The starting design was a nanobody modelled against the bifunctional protein GlmU. All effects on binding described here come from structure prediction, not from experiment. Residues are numbered sequentially along each chain, without an antibody numbering scheme.

Target sequence: MQAIILAGGKGRRLLPYTTVLPKPLMPIGDYSILEVILRQLKHYGFGRVTISTGYLHELIHAYLNSNKSLGLELSYSHEDSPLGTIGPLRLLEKLDDTFLVMNGDILTDINYRNLIESHKKKKAVATVATYQRDVNIDFGVLEKGADQKIVAFKEKPTFHFDVSMGVYVFSKKILDYVPDGEPFGFDQLMYTLTGEKAAVYSYPHTGYWLDIGRPDDYARSIEEFERYKDRFLP

Starting nanobody: EVQLVESGGGLVQTGGSLRLSCTASGSISSFNLIGWYRQVPGTQYELVAGILLHVLTKYEDSVKGRFTISRDNAKNTLYLQMNSLKPEDTGMYYCAGYIAKSLSDSWGQGTQVTVSS

Predicted complex (target, then binder):
């Protein structure tokens, strides 16, 4: 199985004066988040992994060269200018008919094999792993009808949204929609695919998903990783 | 809480050398990131040299080839060998590190390096 890890975003300040680390190299436990992802992919039977790099690519190369014990066939794709979330896929020469794409800065316990199998079973063009995000409003929320009449009241309601986890499975034919040499993001791909009524499905995940680039999520990921290490590194 | 104590600063002439030491009160291998930072008066802190994720060494461009970071885990000590010093290297040098498991950083009190013309 083939996976592409998107590691091209700009670095984040993790500590005072640590703006030099790309997000995939943010530490978690005794590892980087990128190493956690790679160990997960190996566990689920991925043999070929491409790291799509941009900003600070030298650090990512040096890190992975220092850590060759993973037993994965690693390759690199570098963009000289930002091509967006999906654009870098046009730089790759040996894409399988079905492949995983994911952001390099997430902590999850998703079963990547089941995700691939779901995509194939549905004969999907694209499958998006989704997670429910809750939004709390810490006030009374009023619903208004015509003429400003108040018709409902909810005290401190919670709203639920299905959001993209940054973990995808694509069929190779999505490349027919991706322009050469231009920035092309996940939003543009989704707009195009849904507008053409292509076979795009969600894969709901109810376990853990934390975006390491968000300060609150990162703090929580440190605690969750140490407490449930075997879930993240089976 | 791991404490860091620097030593080895001082006054040196242009072209000279200094070796800074940073001793940890606990295991220095507990740090996911550890390195040397400097502050030139009127500026913010900048990373001079660091050991990142236990395996990477990173240097500020202006010190590459002149400075060497190393550590001795048995002695819980981090070193910065500074060669071919320039007046621009003058500043307060801090040993600092980050421990992800506790979401905490540690900073030493600093050691002054002064490079005279």
């Amino acid at each position: 199985m083939q996976a592409i890890i998107l590691a091209g975003g700009k670095g984040r300040r993790l500590l005072p004066y640590t703006t030099v680390l790309p997000k995939p190299l943010m530490p978690i436990g005794d590892y980087s988040i990128l190493e956690v992802i790679l160990r997960q992919l190996k566990h689920y039977g991925f043999g070929r992994v491409t790291i799509s790099t941009g900003y600070l690519h030298e650090l990512i190369h040096a890190y992975l060269n220092s850590n060759k014990s993973l037993g994965l066939e690693l390759s690199y794709s570098h963009e000289d200018s930002p091509l967006g979330t999906i654009g870098p896929l046009r730089l790759l020469e040996k894409l399988d008919d079905t492949f995983l794409v994911m952001n390099g800065d997430i902590l999850t316990d998703i079963n990547y094999r089941n995700l691939i199998e779901s995509h194939k079973k549905k004969k999907a063009v694209a499958t998006v792993a989704t997670y429910q995000r809750d939004v709390n409003i810490d006030f009374g929320v009023l619903e208004k009808g015509a003429d400003q009449k108040i018709v409902a009241f909810k005290e401190k309601p919670t709203f639920h949204f299905d959001v993209s986890m940054g973990v995808y499975v694509f069929s190779k034919k999505i490349l027919d929609y991706v322009p050469d040499g231009e920035p092309f993001g996940f939003d543009q791909l989704m707009y195009t695919l849904t507008g053409e009524k292509a076979a795009v499905y969600s894969y709901p995940h109810t376990g853990y998903w934390l975006d390491i680039g968000r300060p609150d999520d990162y703090a929580r990921s440190i605690e969750e990783f140490e407490r449930y290490k075997d879930r993240f590194l089976p | 809480e791991v404490q860091l104590v620097e030593s080895g600063g001082g006054l040196v002439q242009t072209g000279g050398s200094l070796r800074l030491s940073c001793t940890a009160s606990g295991s220095i291998s507990s740090f996911n990131l550890i390195g040397w930072y400097r502050q030139v008066p009127g500026t913010q802190y900048e990373l001079v040299a660091g050991i990142l994720l236990h395996v990477l060494t990173k240097y500020e461009d202006s010190v590459k080839g002149r400075f060497t970071i190393s550590r001795d885990n048995a002695k819980n000590t981090l070193y910065l060998q500074m060669n071919s010093l320039k007046p621009e290297d003058t500043g307060m040098y801090y040993c600092a590190g980050y421990i992800a498991k506790s979401l905490s950083d540690s900073w030493g009190q600093g050691t002054q390096v002064t490079v005279s013309s």

The nanobody lay across a largely nonpolar stretch of target loops and the neighbouring helices. Its CDR1 rested on target Leu21 and Pro27, while CDR2 reached the helix carrying Ala62 and Tyr63. CDR3 extended from target Leu15 and Pro27 to Asp30, Tyr218 and Glu226, and framework aromatics met target Tyr17. Each variant was compared with the reference, the best design up to that point. All mutations were in the binder.

## Variant 1

The first variant carried p.Leu53Trp/p.Ala100Ile/p.Leu103Ile. Leu53 had packed against target Leu25, Pro27 and Tyr63, Ala100 against Pro27, and Leu103 against Tyr218 and Ala219. The prediction marked it as probably a far worse binder, and no reliable placement emerged. Enlarging both residues beside target Pro27 may have crowded the interface, although no mutation was isolated.

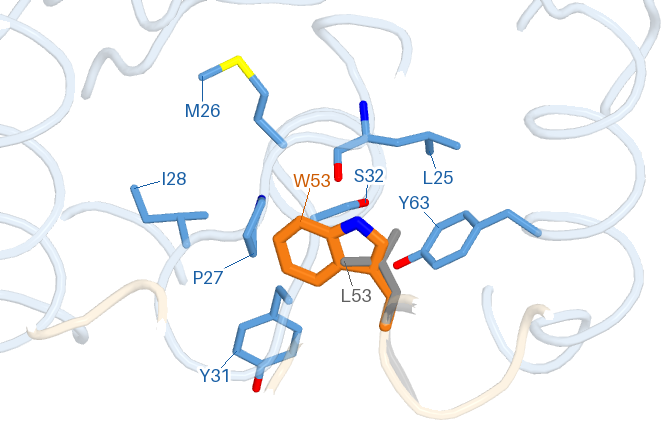
Mutation p.Leu53Trp laid onto the earlier design's pose near target Leu25, Pro27 and Tyr63, with the old side chain gray, the new one orange and target residues blue. Dashes in these pictures mark polar contacts in a single prediction; the description keeps to bonds found in a majority of the models.

## Variant 2

In p.Thr57Glu/p.Leu103Gly/p.Asp105Glu, the residue at 57 had lacked a steady contact, Leu103 had rested on target Tyr218 and Ala219, and Asp105 had grazed Leu15 and Pro16. According to the structural model, the combination increased binding, and it became the reference.

Glu57 stayed clear of the target, Gly103 brushed Ile222 and Glu105 brushed Leu15. Binder Tyr37, Tyr98 and Ala100 gained packing on target Pro16, Leu14 and Ile28, respectively. Removing the leucine may have let CDR3 settle more closely, but the credit belonged to the set.

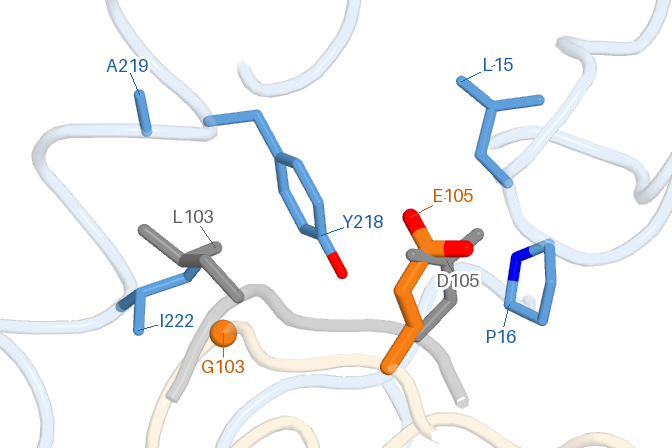
Mutations p.Leu103Gly/p.Asp105Glu near target Leu15, Pro16, Tyr218, Ala219 and Ile222.

## Variant 3

The next variant was p.Asn32Gly/p.Ile34Leu/p.Leu53Ile. Asn32 had packed on target Pro27 and hydrogen-bonded to the Gly29 backbone, Ile34 had no steady contact, and Leu53 had met Leu25, Pro27 and Tyr63. Judged against the reference, its predicted hold was much looser, and its position was uncertain. A more flexible CDR1 or isoleucine's branching close to the backbone could have disturbed the fit around Pro27.

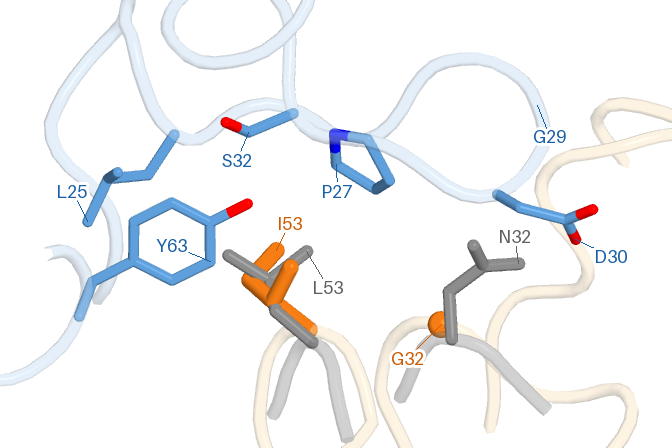
Mutations p.Asn32Gly/p.Leu53Ile near target Leu25, Pro27, Gly29 and Tyr63.

## Variant 4

The pair p.Asn32Ser/p.Ser104Thr replaced the asparagine touching target Pro27 and Gly29, along with a CDR3 serine that had no steady partner. The modelled interaction benefited, and both mutations were carried forward.

Ser32 kept the Pro27 packing without the hydrogen bond, and Thr104 did not engage the target. That bond thus appeared dispensable. A smaller residue may have suited position 32, but the contacts did not explain the gain.

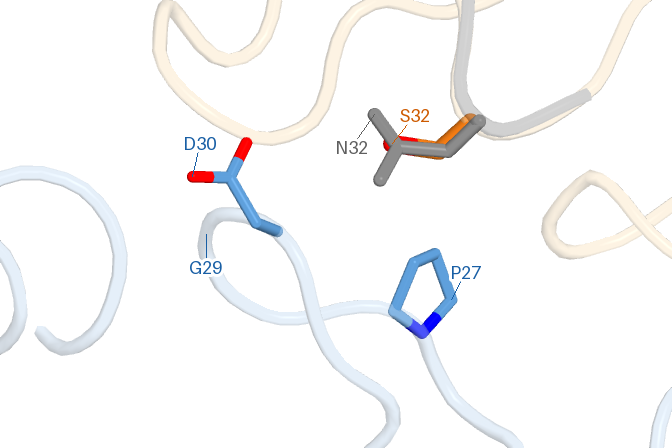
Mutation p.Asn32Ser near target Pro27, Gly29 and Asp30.

## Variant 5

Before p.Ala96Glu/p.Tyr98Gln, Ala96 had rested on target Pro16, while Tyr98 had packed on Leu14, Leu15 and Pro27 and hydrogen-bonded to Tyr218. The model rated this variant as probably a far weaker binder.

Glu96 made no steady contact, and Gln98 retained only the hydrogen bond. Binder His54 gained a hydrogen bond to target Asp30, but the Leu47 backbone lost one to Thr18, and Ala100 shifted from Pro27 to Gly29. Polar side chains were probably poor substitutes on this nonpolar patch.

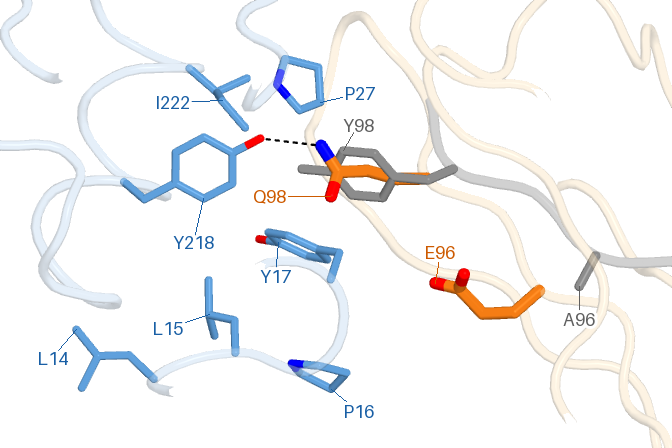
Mutations p.Ala96Glu/p.Tyr98Gln near target Leu14, Leu15, Pro16, Pro27 and Tyr218.

## Variant 6

This variant combined p.Leu52Ile/p.Lys101Val/p.Gly103Ala. Leu52 had touched target Thr19, Lys101 had packed on Gly29 and Glu226 and formed a salt bridge with Asp30, and Gly103 had skimmed Ile222. According to the model, binding decreased sharply.

Ile52 met Leu21 instead, Ala103 still only skimmed Ile222, and Val101 kept Gly29 alone. Losing the positive charge between acidic target residues was a plausible cause, though the other mutations could have contributed.

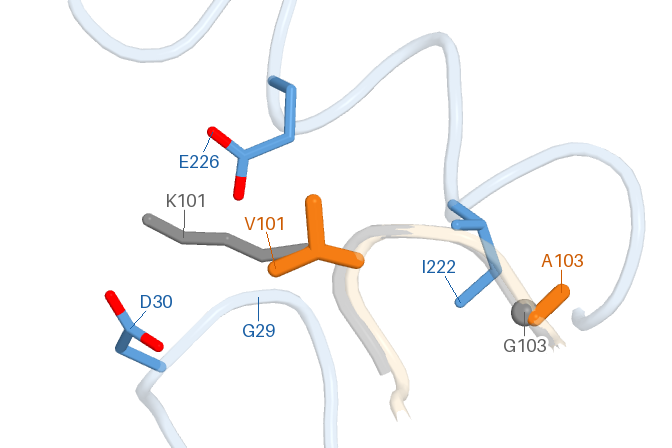
Mutations p.Lys101Val/p.Gly103Ala near target Gly29, Asp30, Ile222 and Glu226.

## Variant 7

Mutation p.Glu105Asp restored the original residue where glutamate had packed on target Leu15. The predicted hold was about as firm as that of the reference, so Glu105 remained.

Asp105 packed on target Pro16 and Tyr17, and binder Tyr37 moved from Pro16 to Tyr17. Either acid seemed acceptable, suggesting that the gain in variant 2 owed little to this position.

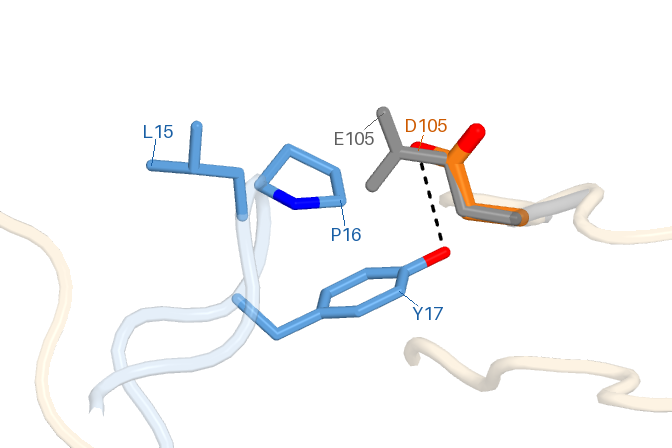
Mutation p.Glu105Asp near target Leu15, Pro16 and Tyr17.

## Variant 8

Mutation p.Lys58Met changed a CDR2 lysine that had made only glancing contact with target Val20. The computed interaction improved, and this variant became the reference.

Met58 packed on target Leu21 and Leu59. Binder Leu52 gained Leu21 and Leu25, Leu53 exchanged Leu25 for Tyr31, and Tyr37 left Pro16. Methionine offers reach like lysine's without the charge, which probably let it join the target's leucines in a hydrophobic cluster.

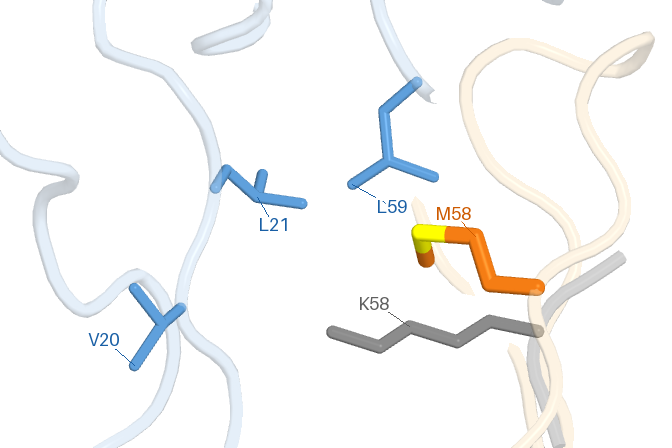
Mutation p.Lys58Met near target Val20, Leu21 and Leu59.

## Variant 9

In p.Lys101Tyr, an aromatic residue replaced the lysine that had bridged to target Asp30 and packed on Gly29 and Glu226. The prediction was for a much poorer binder.

Tyr101 touched only Glu226. Because this mutation stood alone, it supported the inference that the acidic site needed the lysine's charge or slender shape.

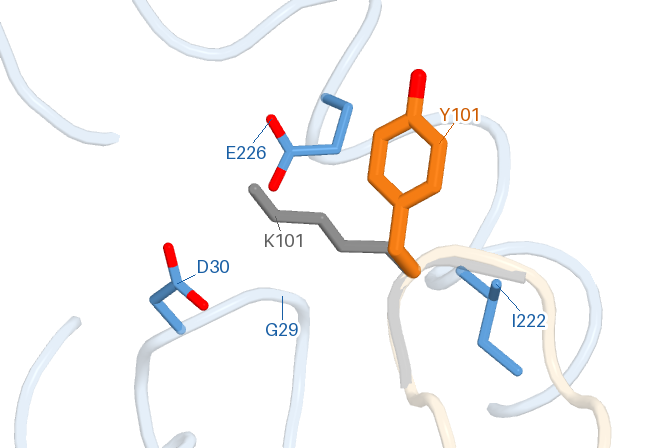
Mutation p.Lys101Tyr near target Gly29, Asp30 and Glu226.

## Variant 10

The pair p.Leu33Phe/p.Lys101Arg altered the leucine lying on target Leu14 and Thr19 and the lysine beside Gly29, Asp30 and Glu226. In the structural model, it reduced binding.

Phe33 kept the same partners. Arg101 formed salt bridges with Asp30 and Glu226 but left Gly29 and approached the like-charged target Lys229. Binder Tyr98 also lost its hydrogen bond to Tyr218. Repulsion or a displaced CDR3 may have outweighed the added charge pairing, though a cost from Phe33 could not be excluded.

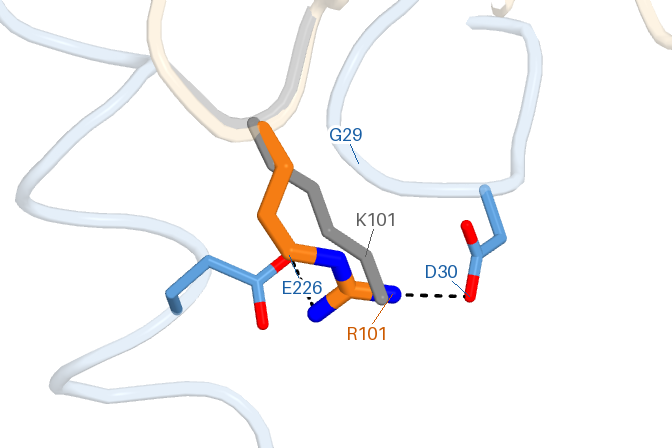
Mutation p.Lys101Arg near target Gly29, Asp30 and Glu226.

## Variant 11

Variant p.Leu53Val/p.Leu56Ile/p.Lys101Arg joined the same lysine substitution to changes in CDR2. Leu53 had packed on target Pro27, Tyr31, Ser32 and Tyr63, and Leu56 on Leu59, Ala62 and Tyr63. Relative to the reference, the predicted grip was far looser.

Val53 retained only Tyr63, and Ile56 lost Ala62. Arg101 again paired with both acids while nearing Lys229, and the Tyr98 hydrogen bond again disappeared. Thinner CDR2 packing probably contributed to the larger decline.

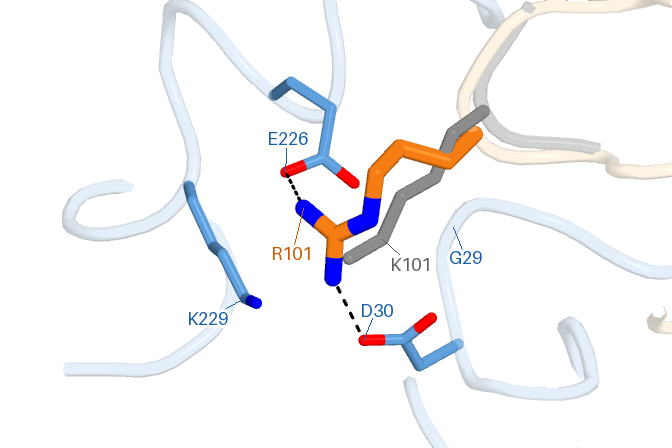
Mutation p.Lys101Arg near target Asp30, Glu226 and Lys229.

## Variant 12

In p.Leu53Arg/p.Val55Trp/p.Ala100Val, all the substitutions added bulk. Leu53 had sat among target Pro27, Tyr31, Ser32 and Tyr63, Val55 on Tyr63 and Ser66, and Ala100 on Pro27. The modelled interaction suffered severely, leaving no dependable arrangement of the complex. Crowding or a charge in the largely nonpolar site at 53 could have been responsible.

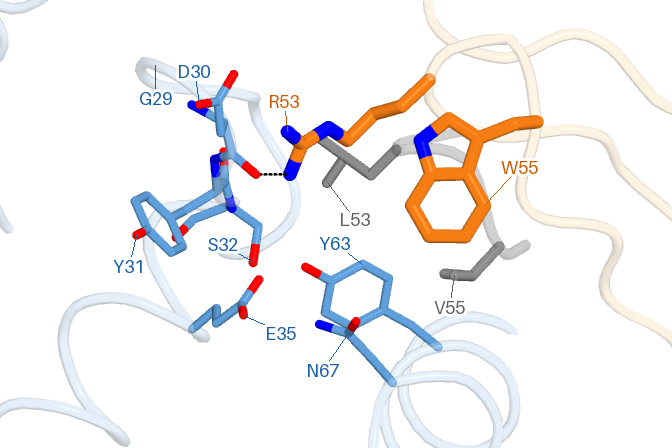
Mutations p.Leu53Arg/p.Val55Trp near target Tyr31, Ser32, Tyr63 and Asn67.

## Variant 13

Variant p.Leu52Gly/p.Ser102Gly/p.Gly103Glu changed a leucine packed on target Leu21 and Leu25 and two CDR3 residues that lightly touched Ile222. It was predicted to bind far less well and could not be placed with confidence. Removing Leu52 probably hollowed the hydrophobic cluster, while glutamate may have been ill suited beside Ile222, but these effects were not separated.

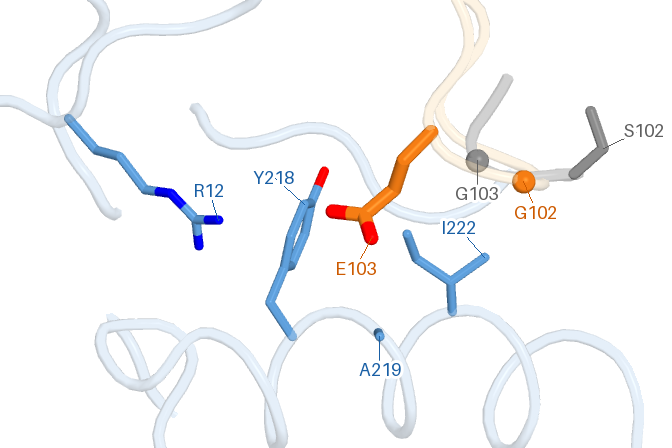
Mutations p.Ser102Gly/p.Gly103Glu near target Tyr218, Ala219 and Ile222.

## Variant 14

Mutation p.Tyr98Glu replaced the tyrosine that had covered target Leu14, Leu15 and Pro27 and hydrogen-bonded to Tyr218. According to the model, it weakened binding.

Glu98 preserved the hydrogen bond but none of the packing. Binder Leu33 lost target Thr19, Ala100 lost Pro27, and Leu52 moved from Leu25 to Pro27. As with glutamine in variant 5, the hydrogen bond appeared insufficient without the ring.

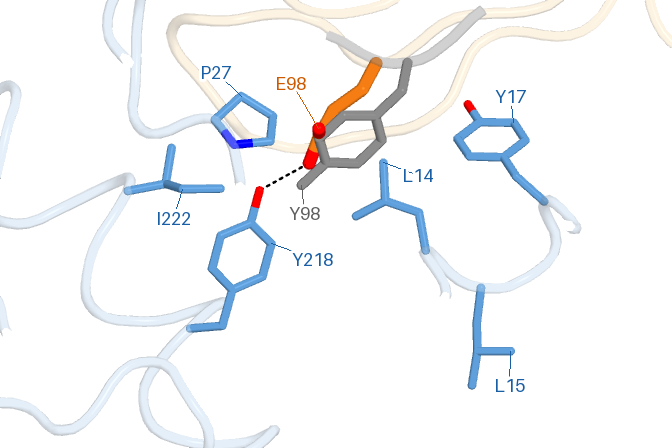
Mutation p.Tyr98Glu near target Leu14, Leu15, Pro27 and Tyr218.

## Variant 15

Mutation p.Gly103Ile placed a branched side chain where glycine had just reached target Ile222. Against the reference, the computed hold was looser.

Ile103 packed on Ala219 and Ile222, but binder Tyr98 lost its Pro27 packing and its hydrogen bond to Tyr218, and Tyr37 shifted from Leu15 to Pro16. Bulk here probably displaced CDR3 from more useful contacts, consistent with the gain that accompanied removal of Leu103.

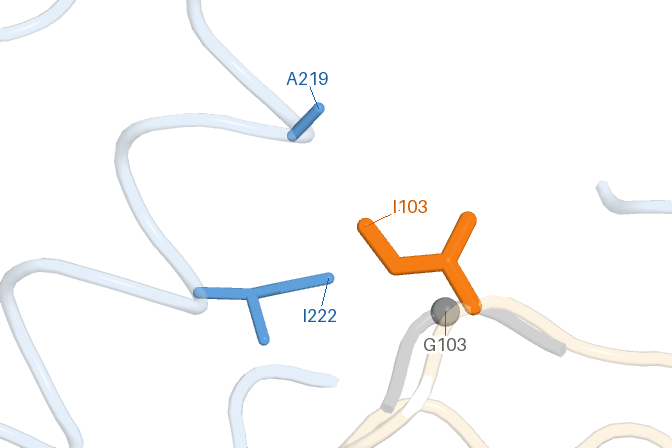
Mutation p.Gly103Ile near target Ala219 and Ile222.

## Variant 16

Mutation p.Leu53Pro changed only the leucine nestled among target Pro27, Tyr31, Ser32 and Tyr63. The predicted interaction deteriorated greatly, and no trustworthy binding geometry was found. Proline lacks leucine's reach and restricts the backbone, so it may have both vacated the site and distorted CDR2.

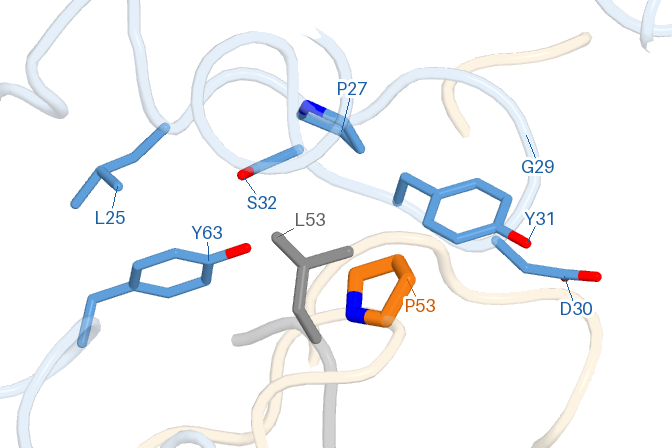
Mutation p.Leu53Pro near target Pro27, Tyr31, Ser32 and Tyr63.

## Variant 17

Mutation p.Ser32Leu enlarged the CDR1 residue resting on target Pro27. The model indicated a probably much worse binder.

Leu32 packed on Pro27 and Asp30. Binder Leu33 and Tyr37 lost their contacts with target Thr19, and Leu53 took over Leu25 from Leu52. A bulky nonpolar group beside the charged Asp30 probably fitted poorly and shifted its neighbours.

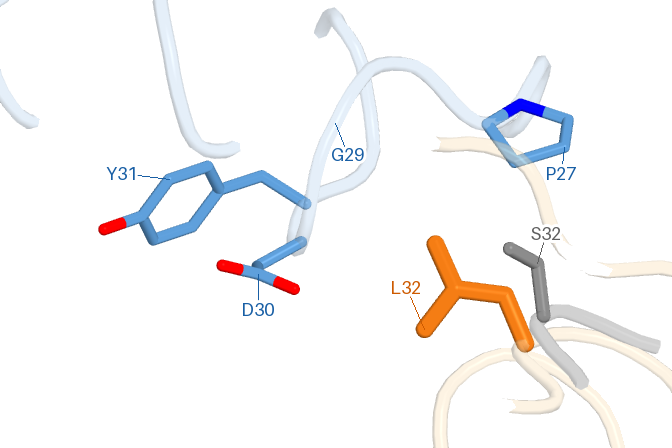
Mutation p.Ser32Leu near target Pro27, Gly29 and Asp30.

## The final design

The best design overall was variant 8, carrying p.Asn32Ser/p.Thr57Glu/p.Lys58Met/p.Leu103Gly/p.Ser104Thr/p.Asp105Glu. It was predicted to bind far better than the starting nanobody, with moderate confidence in the modelled interface.

Final nanobody: EVQLVESGGGLVQTGGSLRLSCTASGSISSFSLIGWYRQVPGTQYELVAGILLHVLEMYEDSVKGRFTISRDNAKNTLYLQMNSLKPEDTGMYYCAGYIAKSGTESWGQGTQVTVSS

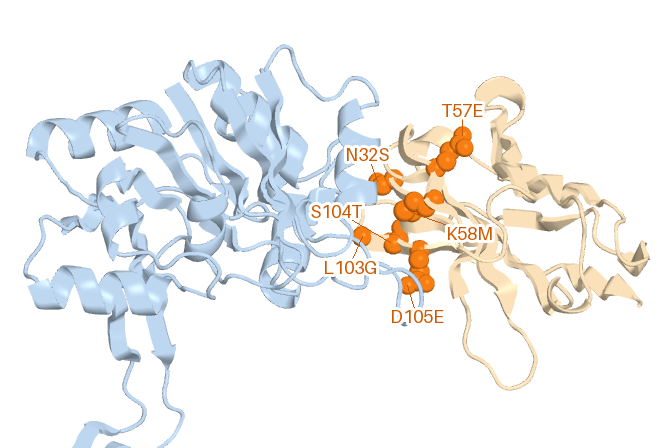
The final complex, with the target pale blue, the binder pale orange and side chains that differ from the start shown as orange spheres.

## What the predictions favored

The predictions favored a hydrophobic CDR2 face, with binder Leu52, Leu53, Val55, Leu56 and Met58 covering target Leu21, Leu25, Pro27, Leu59 and Tyr63. Methionine outperformed lysine at 58. Every variant that replaced Leu53 fared far worse, although only proline was tested alone.

In CDR3, they favored tyrosine at 98, packing on target Leu14, Leu15 and Pro27 while hydrogen-bonding to Tyr218, and lysine at 101, paired with Asp30. Small residues were preferred around these anchors: serine at 32, glycine at 103 and, on weaker evidence, alanine at 100. Either acidic residue served at 105.

The predictions argued against bulk at 32 or 103, loss of the ring at 98 and uncharged residues at 101. Arginine at 101 also fared poorly, though always alongside other mutations. Added local contacts tended not to help when they came at the expense of established ones nearby.